# Designing a minibinder against ribonuclease VapC

Target, ribonuclease VapC from Actinomycetota: MTTAAQTRPVLVDTNVASYMLVRSGEQRALWSEHLLGRVLVIAVQTRVELLALPLTNNWGERKANRLVETLEGLPVVPVDVEVQQRYVALSAWGRRTGHAIGQPAQVADRWIAATALAHDLELATQDGHFDGIPDLKRLPAV

Starting binder, 63 residues: MSLSKKEYKLLKAALKDFDFEGFSPEVLMELAEYFRDVFDGVDIEDILEFFALIAKEQREAKQ

A model of the two together, with the target as the first chain:
């Protein structure tokens, strides 16, 4: 067992996960270096969005099955009651304060933030919708 | 249900760690609308029916 500070998982959002697992190029290299040595986890909503790629891009069955197998090896944080409770709280807080995370269109980001808050995980993202959410831990910017 | 075999396999893989117990109908509807937007071309009613099937399987597994 390593110490929590050096092996604490990082929750990656859908864009960061896509850069590291599906896409190639400069962003993949930057994020791979930035996250070097960290255990990566994703929210269920990120897994949903990644698994939609074979349908939206008309991948063949073999390529689609490889993505499924890759994602089965990736730790996923379950959407349990604690995540649901944080999701509802974020919705109410965001609507009350006017923060973007409370808007109906931000369902995926709200679930991702709720996942990070429920499990006290740092979030790796480039998305400004997560700015200013109380107690949300952000991985330092790239 | 109009889900293709490919859509069904992918949705089932996506939801295997999703715990439906304790969610309100409003939260479940919001999630279904999200999945409809992610899996373009799938009716929301089919997604809700799929949720109900998975929730039933989870309840039976608890017994």
């Amino acid at each position: 067992m390593t110490t929590a500070a050096q092996t604490r998982p990082v929750l990656v959002d859908t864009n960061v996960a896509s850069y590291m697992l599906v896409r190639s190029g400069e962003q993949r290299a930057l994020w791979s270096e930035h996250l070097l040595g960290r255990v990566l986890v994703i929210a269920v909503q990120t897994r949903v969005e990644l698994l939609a790629l074979p349908l939206t891009n008309n991948w063949g069955e073999r390529k689609a099955n490889r993505l499924v197998e890759t994602l089965e090896g990736l730790p996923v944080v379950p959407v349990d009651v604690e995540v649901q409770q944080r999701y509802v709280a974020l919705s109410a807080w965001g609507r009350r304060t006017g923060h973007a995370i409370g808007q109906p269109a931000q369902v995926a980001d709200r679930w991702i933030a709720a996942t990070a808050l429920a499990h006290d995980l740092e979030l790796a993202t480039q998305d400004g919708h997560f700015d200013g959410i109380p107690d949300l831990k952000r991985l330092p910017a790239v | 249900m109009s889900l293709s075999k490919k859509e069904y396999k992918l949705l089932k893989a996506a939801l295997k760690d999703f715990d439906f117990e304790g969610f309100s109908p409003e939260v479940l509807m919001e999630l279904a609308e999200y999945f409809r937007d992610v899996f373009d071309g799938v009716d929301i009613e089919d997604i809700l029916e799929f949720f109900a099937l998975i929730a039933k399987e989870q309840r039976e597994a608890k017994q």

The binder's first helix lay along target R47, L51 and L55, and the following loop passed V79. Its second helix faced V48, E49, Y87, V107, R110 and W111. All structures and binding changes here were computed by a model that assesses predicted interfaces; none was measured.

Each round applied swaps to the current lead, initially the starting binder. Swaps always name binder residues.

## Round 1: F18I, F23H, E30S

Together, F18I, F23H and E30S were predicted to impair binding. The binder's phenylalanines had covered target V44, V79, Q84 and W111, while E30 had hydrogen-bonded to target Y87 and formed a salt bridge with R110. Serine cannot supply that charge, but the variant had no reliable placement, leaving the cause uncertain.

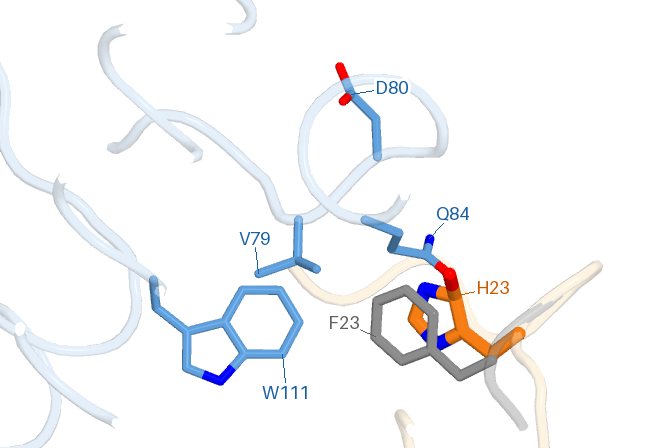
F23H beside target V79, D80, Q84 and W111, with the old side chain gray, the new one orange and target residues blue. Only one of the repeated predictions is pictured each time, with dashes for its possible hydrogen bonds; some don't hold up in repeat predictions, and the text doesn't count them.

## Round 2: K16D, E30I, F39Y

Predicted affinity fell with K16D, E30I and F39Y. Aspartate removed a positive charge near target R47, but isoleucine gave up the acid paired with target R110, and tyrosine added a hydroxyl where F39 had met nonpolar V48, A52 and L55. The model could not settle on a pose, and the starting binder remained the lead.

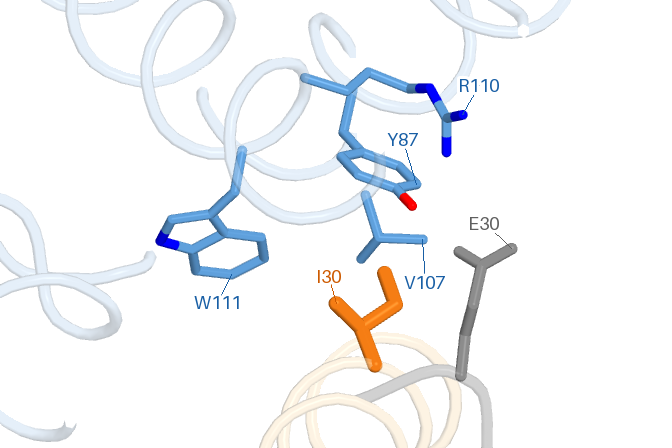
E30I with target Y87, V107, R110 and W111.

## Round 3: D17G, F23M

The calculation favored D17G and F23M, and both were carried forward. In the binder's loop, G17 traded the aspartate's salt bridge with target R47 for a hydrogen bond between its backbone and that of V79. Glycine's flexibility may have allowed this fit. M23 retained contact with target Q84 alone, and binder K16 no longer sat close to R47's like charge.

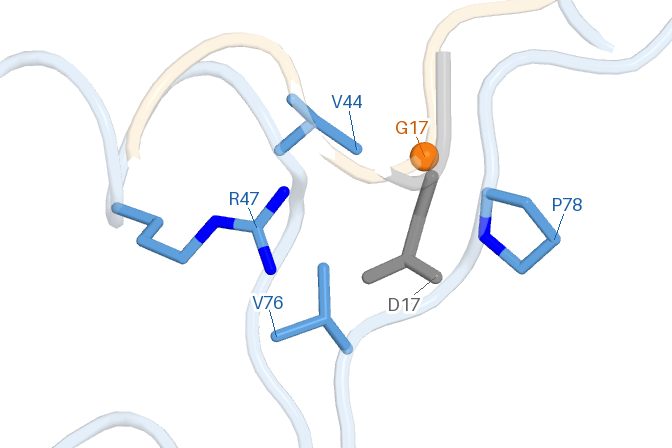
D17G with target V44, R47, V76 and P78.

## Round 4: K6M, A13Q, F18V

K6M, A13Q and F18V were predicted to improve binding, giving a new lead. On the first helix, M6 lost lysine's hydrogen bond to the target W59 backbone but lay against L55, E61 and A64. Q13 only grazed the target, and the smaller V18 kept its contact with V79. Binder L31 also reached target W111. No single swap could be credited.

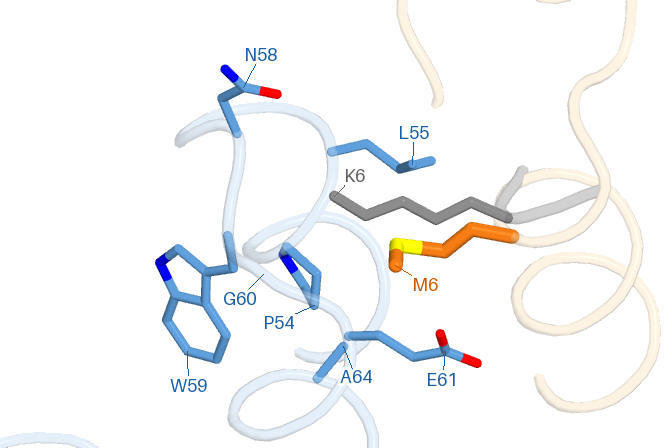
K6M with target P54, L55, W59, E61 and A64.

## Round 5: K9S, M23E

Combining K9S with M23E was predicted to be very harmful. Serine lost the hydrogen bond that K9 had made to target N65, and glutamate only brushed Q84, where methionine had rested. The binder's loop also lost contacts with target R47 and V79, suggesting that the disturbance spread beyond the swapped positions.

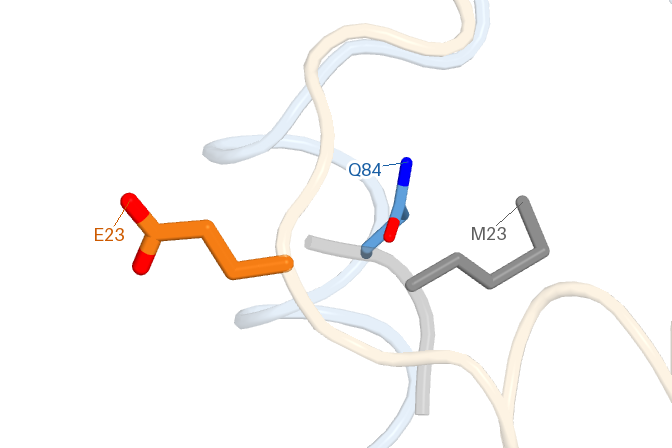
M23E beside target Q84.

## Round 6: E7H, Y34E

With E7H and Y34E, predicted affinity fell sharply. H7 still touched target L55. On the second helix, Y34 had spread across target Q45, V48, E49, V107 and A108, hydrogen-bonding to E49 and the Q45 backbone. Glutamate kept some of these contacts but lost V48 and placed a negative charge beside E49, making it the likelier cause.

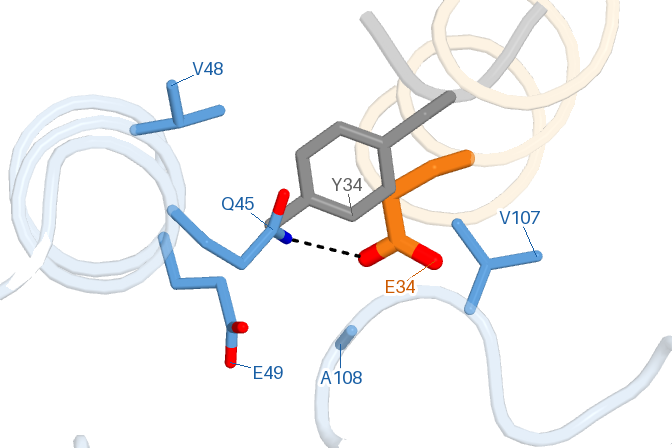
Y34E among target Q45, V48, E49, V107 and A108.

## Round 7: M6Q, F35Y

The pair M6Q and F35Y was disfavored by the calculation. Glutamine held on to target L55 but lost methionine's contacts with E61 and A64. Y35 met target V48 as phenylalanine had, while neighboring binder Y34 slipped off it. Both swaps added polarity beside nonpolar surface, which may explain the decline.

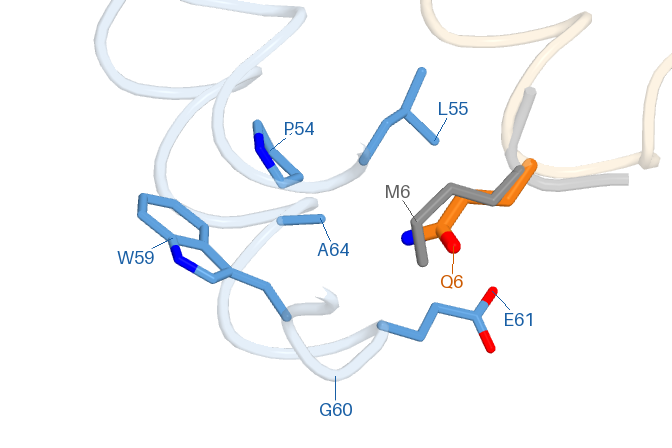
M6Q with target P54, L55, W59, E61 and A64.

## Round 8: K16Y, E21F, E30H

K16Y, E21F and E30H were predicted to impair binding severely. Neither new aromatic residue in the loop found a lasting partner, and the backbone hydrogen bond from position 16 to target R47 disappeared. H30 preserved the hydrogen bond to target Y87 but lost the salt bridge with R110, hinting that polarity alone was insufficient there.

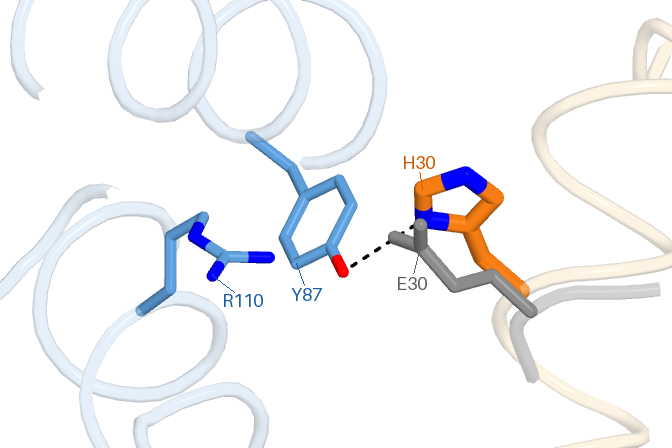
E30H with target Y87 and R110.

## Round 9: F35S

Predicted affinity rose with F35S alone, and this design became the lead. Phenylalanine had leaned on target V48, whereas serine made no persistent contact. Instead, binder L15 reached V48 and A14 reached target L51. Removing the ring from the second helix probably let the first helix settle closer.

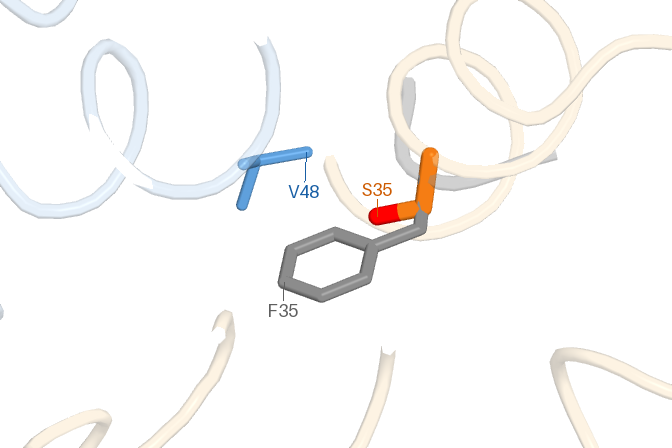
F35S beside target V48.

## Round 10: E30R

The calculation strongly disfavored E30R. Glutamate had bonded to target Y87 and paired with R110; arginine presumably repelled R110, although the variant could not be placed reliably. This single swap showed that position 30 mattered, consistent with the earlier declines involving serine, isoleucine and histidine.

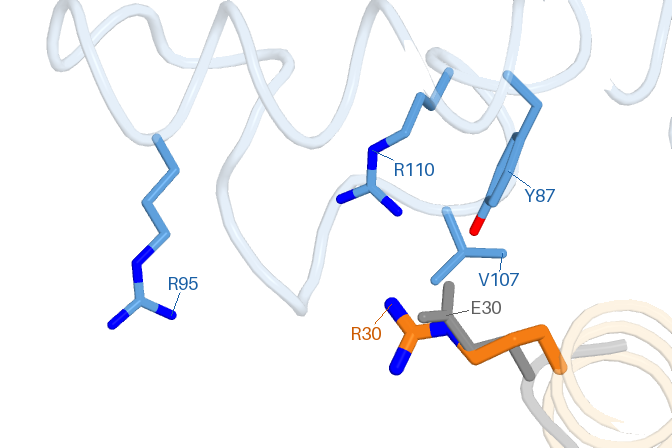
E30R with target Y87, R95, V107 and R110.

## Round 11: K9R, A14R

Introducing K9R and A14R brought a steep fall in predicted affinity. K9 had hydrogen-bonded to target N65. A14 had nestled against V48 and L51, with its backbone bonded to R47. A long, positive side chain probably fit that tight spot poorly, though no dependable pose emerged to support this.

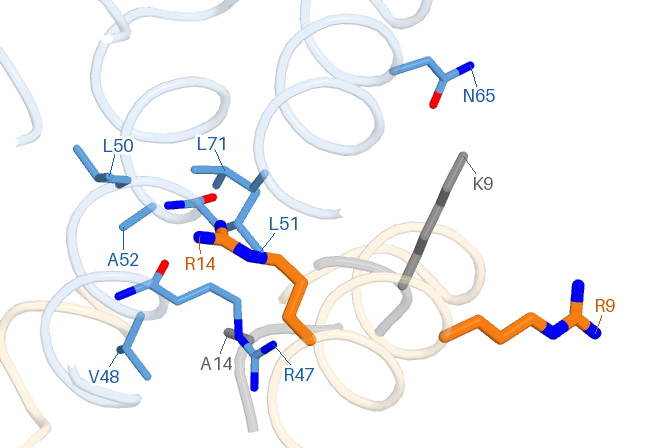
A14R and K9R, laid onto the earlier design's pose, with target R47, V48, L51, A52 and N65.

## Round 12: Q13R, V18A

Q13R with V18A was predicted to be highly harmful. In the lead, Q13 touched target V68 and bonded to R47 through its backbone, while V18 rested on V79. Added positive charge near R47 or reduced cover over V79 could have contributed, but the variant's position on the target was unresolved.

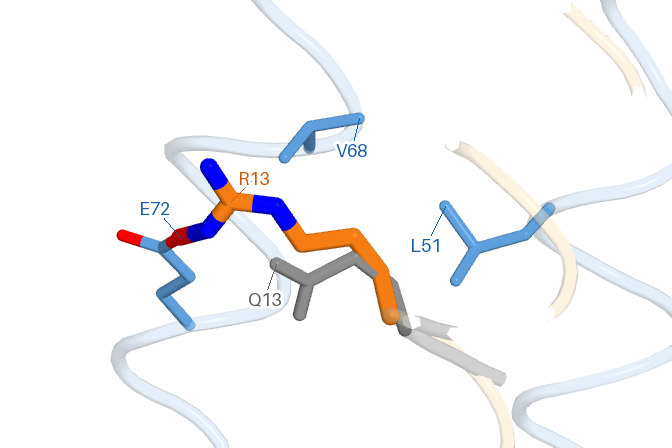
Q13R with target L51, V68 and E72.

## Round 13: L15Q, K16Y, Y34K

Predicted binding weakened greatly under L15Q, K16Y and Y34K. These replaced the leucine on target V48, the loop residue whose backbone met R47, and the broadly engaged tyrosine. Lysine might have paired with target E49, but it lacks tyrosine's flat surface. Without a trustworthy pose, the contacts could not explain the result.

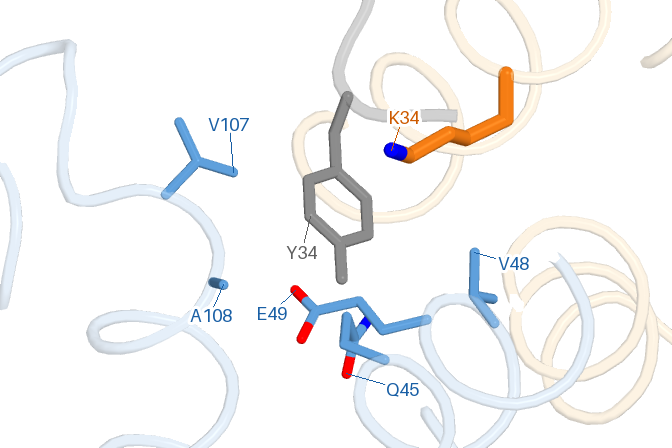
Y34K, laid onto the earlier design's pose, with target Q45, V48, E49, V107 and A108.

## Round 14: L31E

On its own, L31E was predicted to impair binding substantially. Leucine on the second helix had lain against target W111, and glutamate hydrogen-bonded to it instead. Binder Y34 also lost its contacts with target V48 and the Q45 backbone. The new bond probably could not repay the lost nonpolar contact and the cost of partly burying a charge.

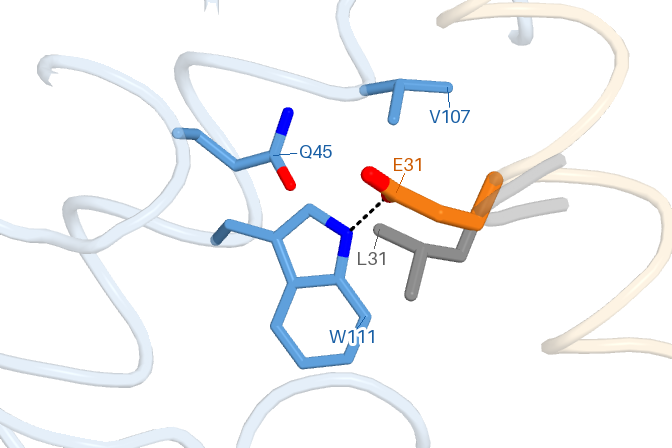
L31E with target Q45, V107 and W111.

## Round 15: S2N, D40K

S2N and D40K were predicted to be helpful, and both joined the lead. Neither loop position engaged the target consistently before or after, so the contacts did not explain the gain. An effect on the binder's overall charge or conformation was possible.

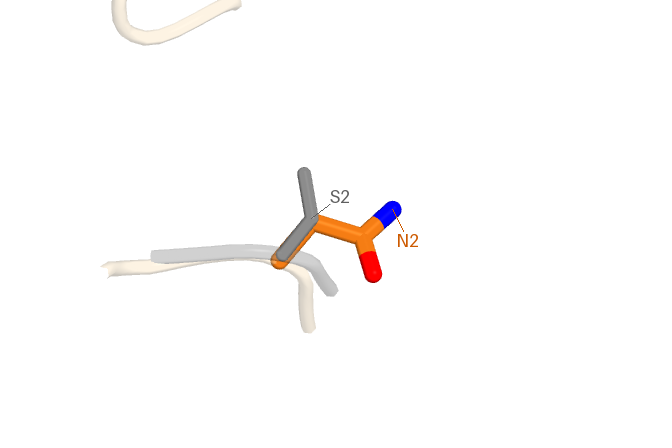
S2N, with no target residue close enough to be drawn.

## Round 16: M6P, D19T

The calculation disfavored M6P with D19T. T19 preserved the loop's backbone hydrogen bonds to target V79 and Q84. P6 lost methionine's contacts with L55 and E61, and binder K9, L10 and Q13 also shed contacts. Proline, which lacks a backbone NH, may have distorted the first helix.

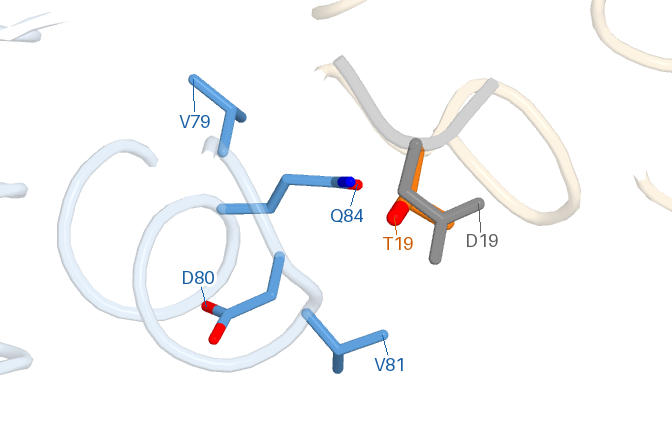
D19T with target V79, D80, V81 and Q84.

## Round 17: K16E, V27L, L31E

Predicted affinity dropped markedly with K16E, V27L and L31E. E16 kept the backbone bond to target R47, and L27 extended beyond W111 to Q84 and Y87. E31 again replaced nonpolar contact with W111 by a hydrogen bond, and binder Y34 again left V48. Given round 14, L31E probably accounted for much of the decline.

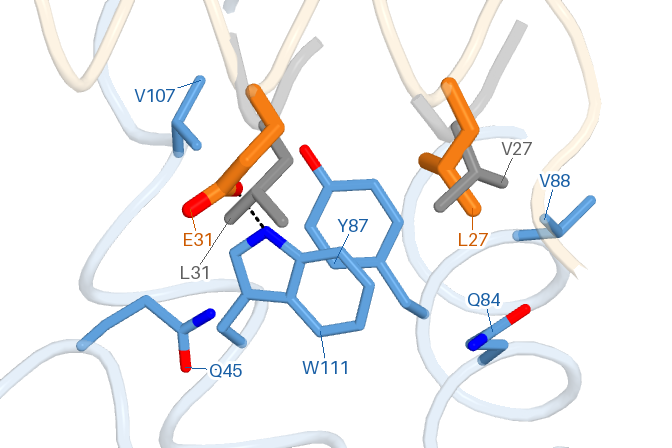
V27L and L31E with target Q45, Q84, Y87, V107 and W111.

## Round 18: L15A, K16E

L15A and K16E together were strongly disfavored by the calculation. Alanine lost leucine's contact with target V48 and only skimmed R47, while E16 retained its backbone bond. Binder A14 and L31 also came away from target L51 and W111, respectively. This fit a supporting role for L15, although K16E may have contributed.

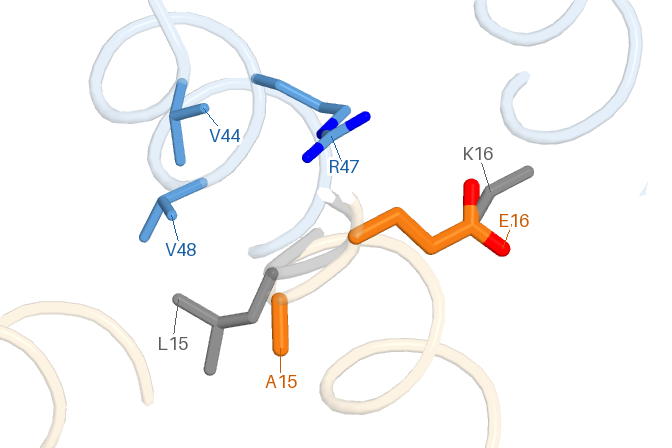
K16E and L15A with target V44, R47 and V48.

## Round 19: K16E, L31E, S35F

The combination of K16E, L31E and S35F was predicted to be very harmful. E16 still met target R47 through its backbone, and E31 hydrogen-bonded to Q45 and W111. The restored F35 reclaimed V48, while binder A14 and L15 lost the contacts gained in round 9. Both L31E and phenylalanine at 35 had already been disfavored in single-swap comparisons.

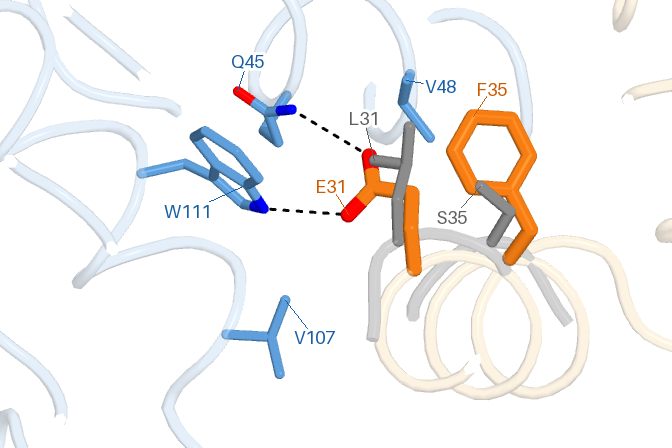
L31E and S35F with target Q45, V48, V107 and W111.

## The best design

The round 15 design was best overall, with a confidently modelled interface and much stronger predicted binding than the start. It carried S2N, K6M, A13Q, D17G, F18V, F23M, F35S and D40K.

Final binder: MNLSKMEYKLLKQALKGVDFEGMSPEVLMELAEYSRDVFKGVDIEDILEFFALIAKEQREAKQ

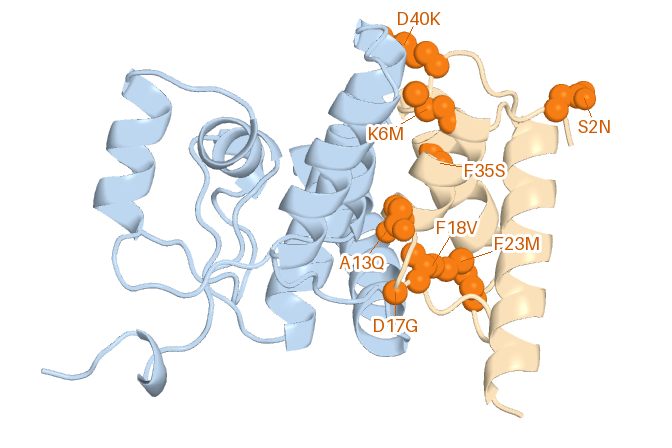
The final complex, with the target pale blue, the binder pale orange and side chains that differ from the start as orange spheres.

## What this target wants

The predictions favor nonpolar cover over target V48, L51 and L55, supplied by binder M6, L10, a small A14, L15 and F39. At position 35 they favor serine over phenylalanine, apparently leaving room for the first helix.

On the second helix, they favor an acid at 30 facing target Y87 and R110, a nonpolar residue at 31 against W111, and tyrosine at 34 spanning Q45, E49 and V107. Single swaps support the choices at 30, 31 and 35; the other preferences are inferred from combined swaps and contacts.

Binder positions 13, 14 and 16 meet target R47 through their backbones, as G17 and D19 do with V79. The preferred loop has glycine at 17, valine at 18 and methionine at 23. Every variant replacing K16 fared worse, though that position was never changed alone.

The calculations argue against arginine at 30, glutamate at 31 and, less directly, charge at 34, bulk at 14 and proline at 6. They also caution against trading nonpolar contact with W111 for a hydrogen bond.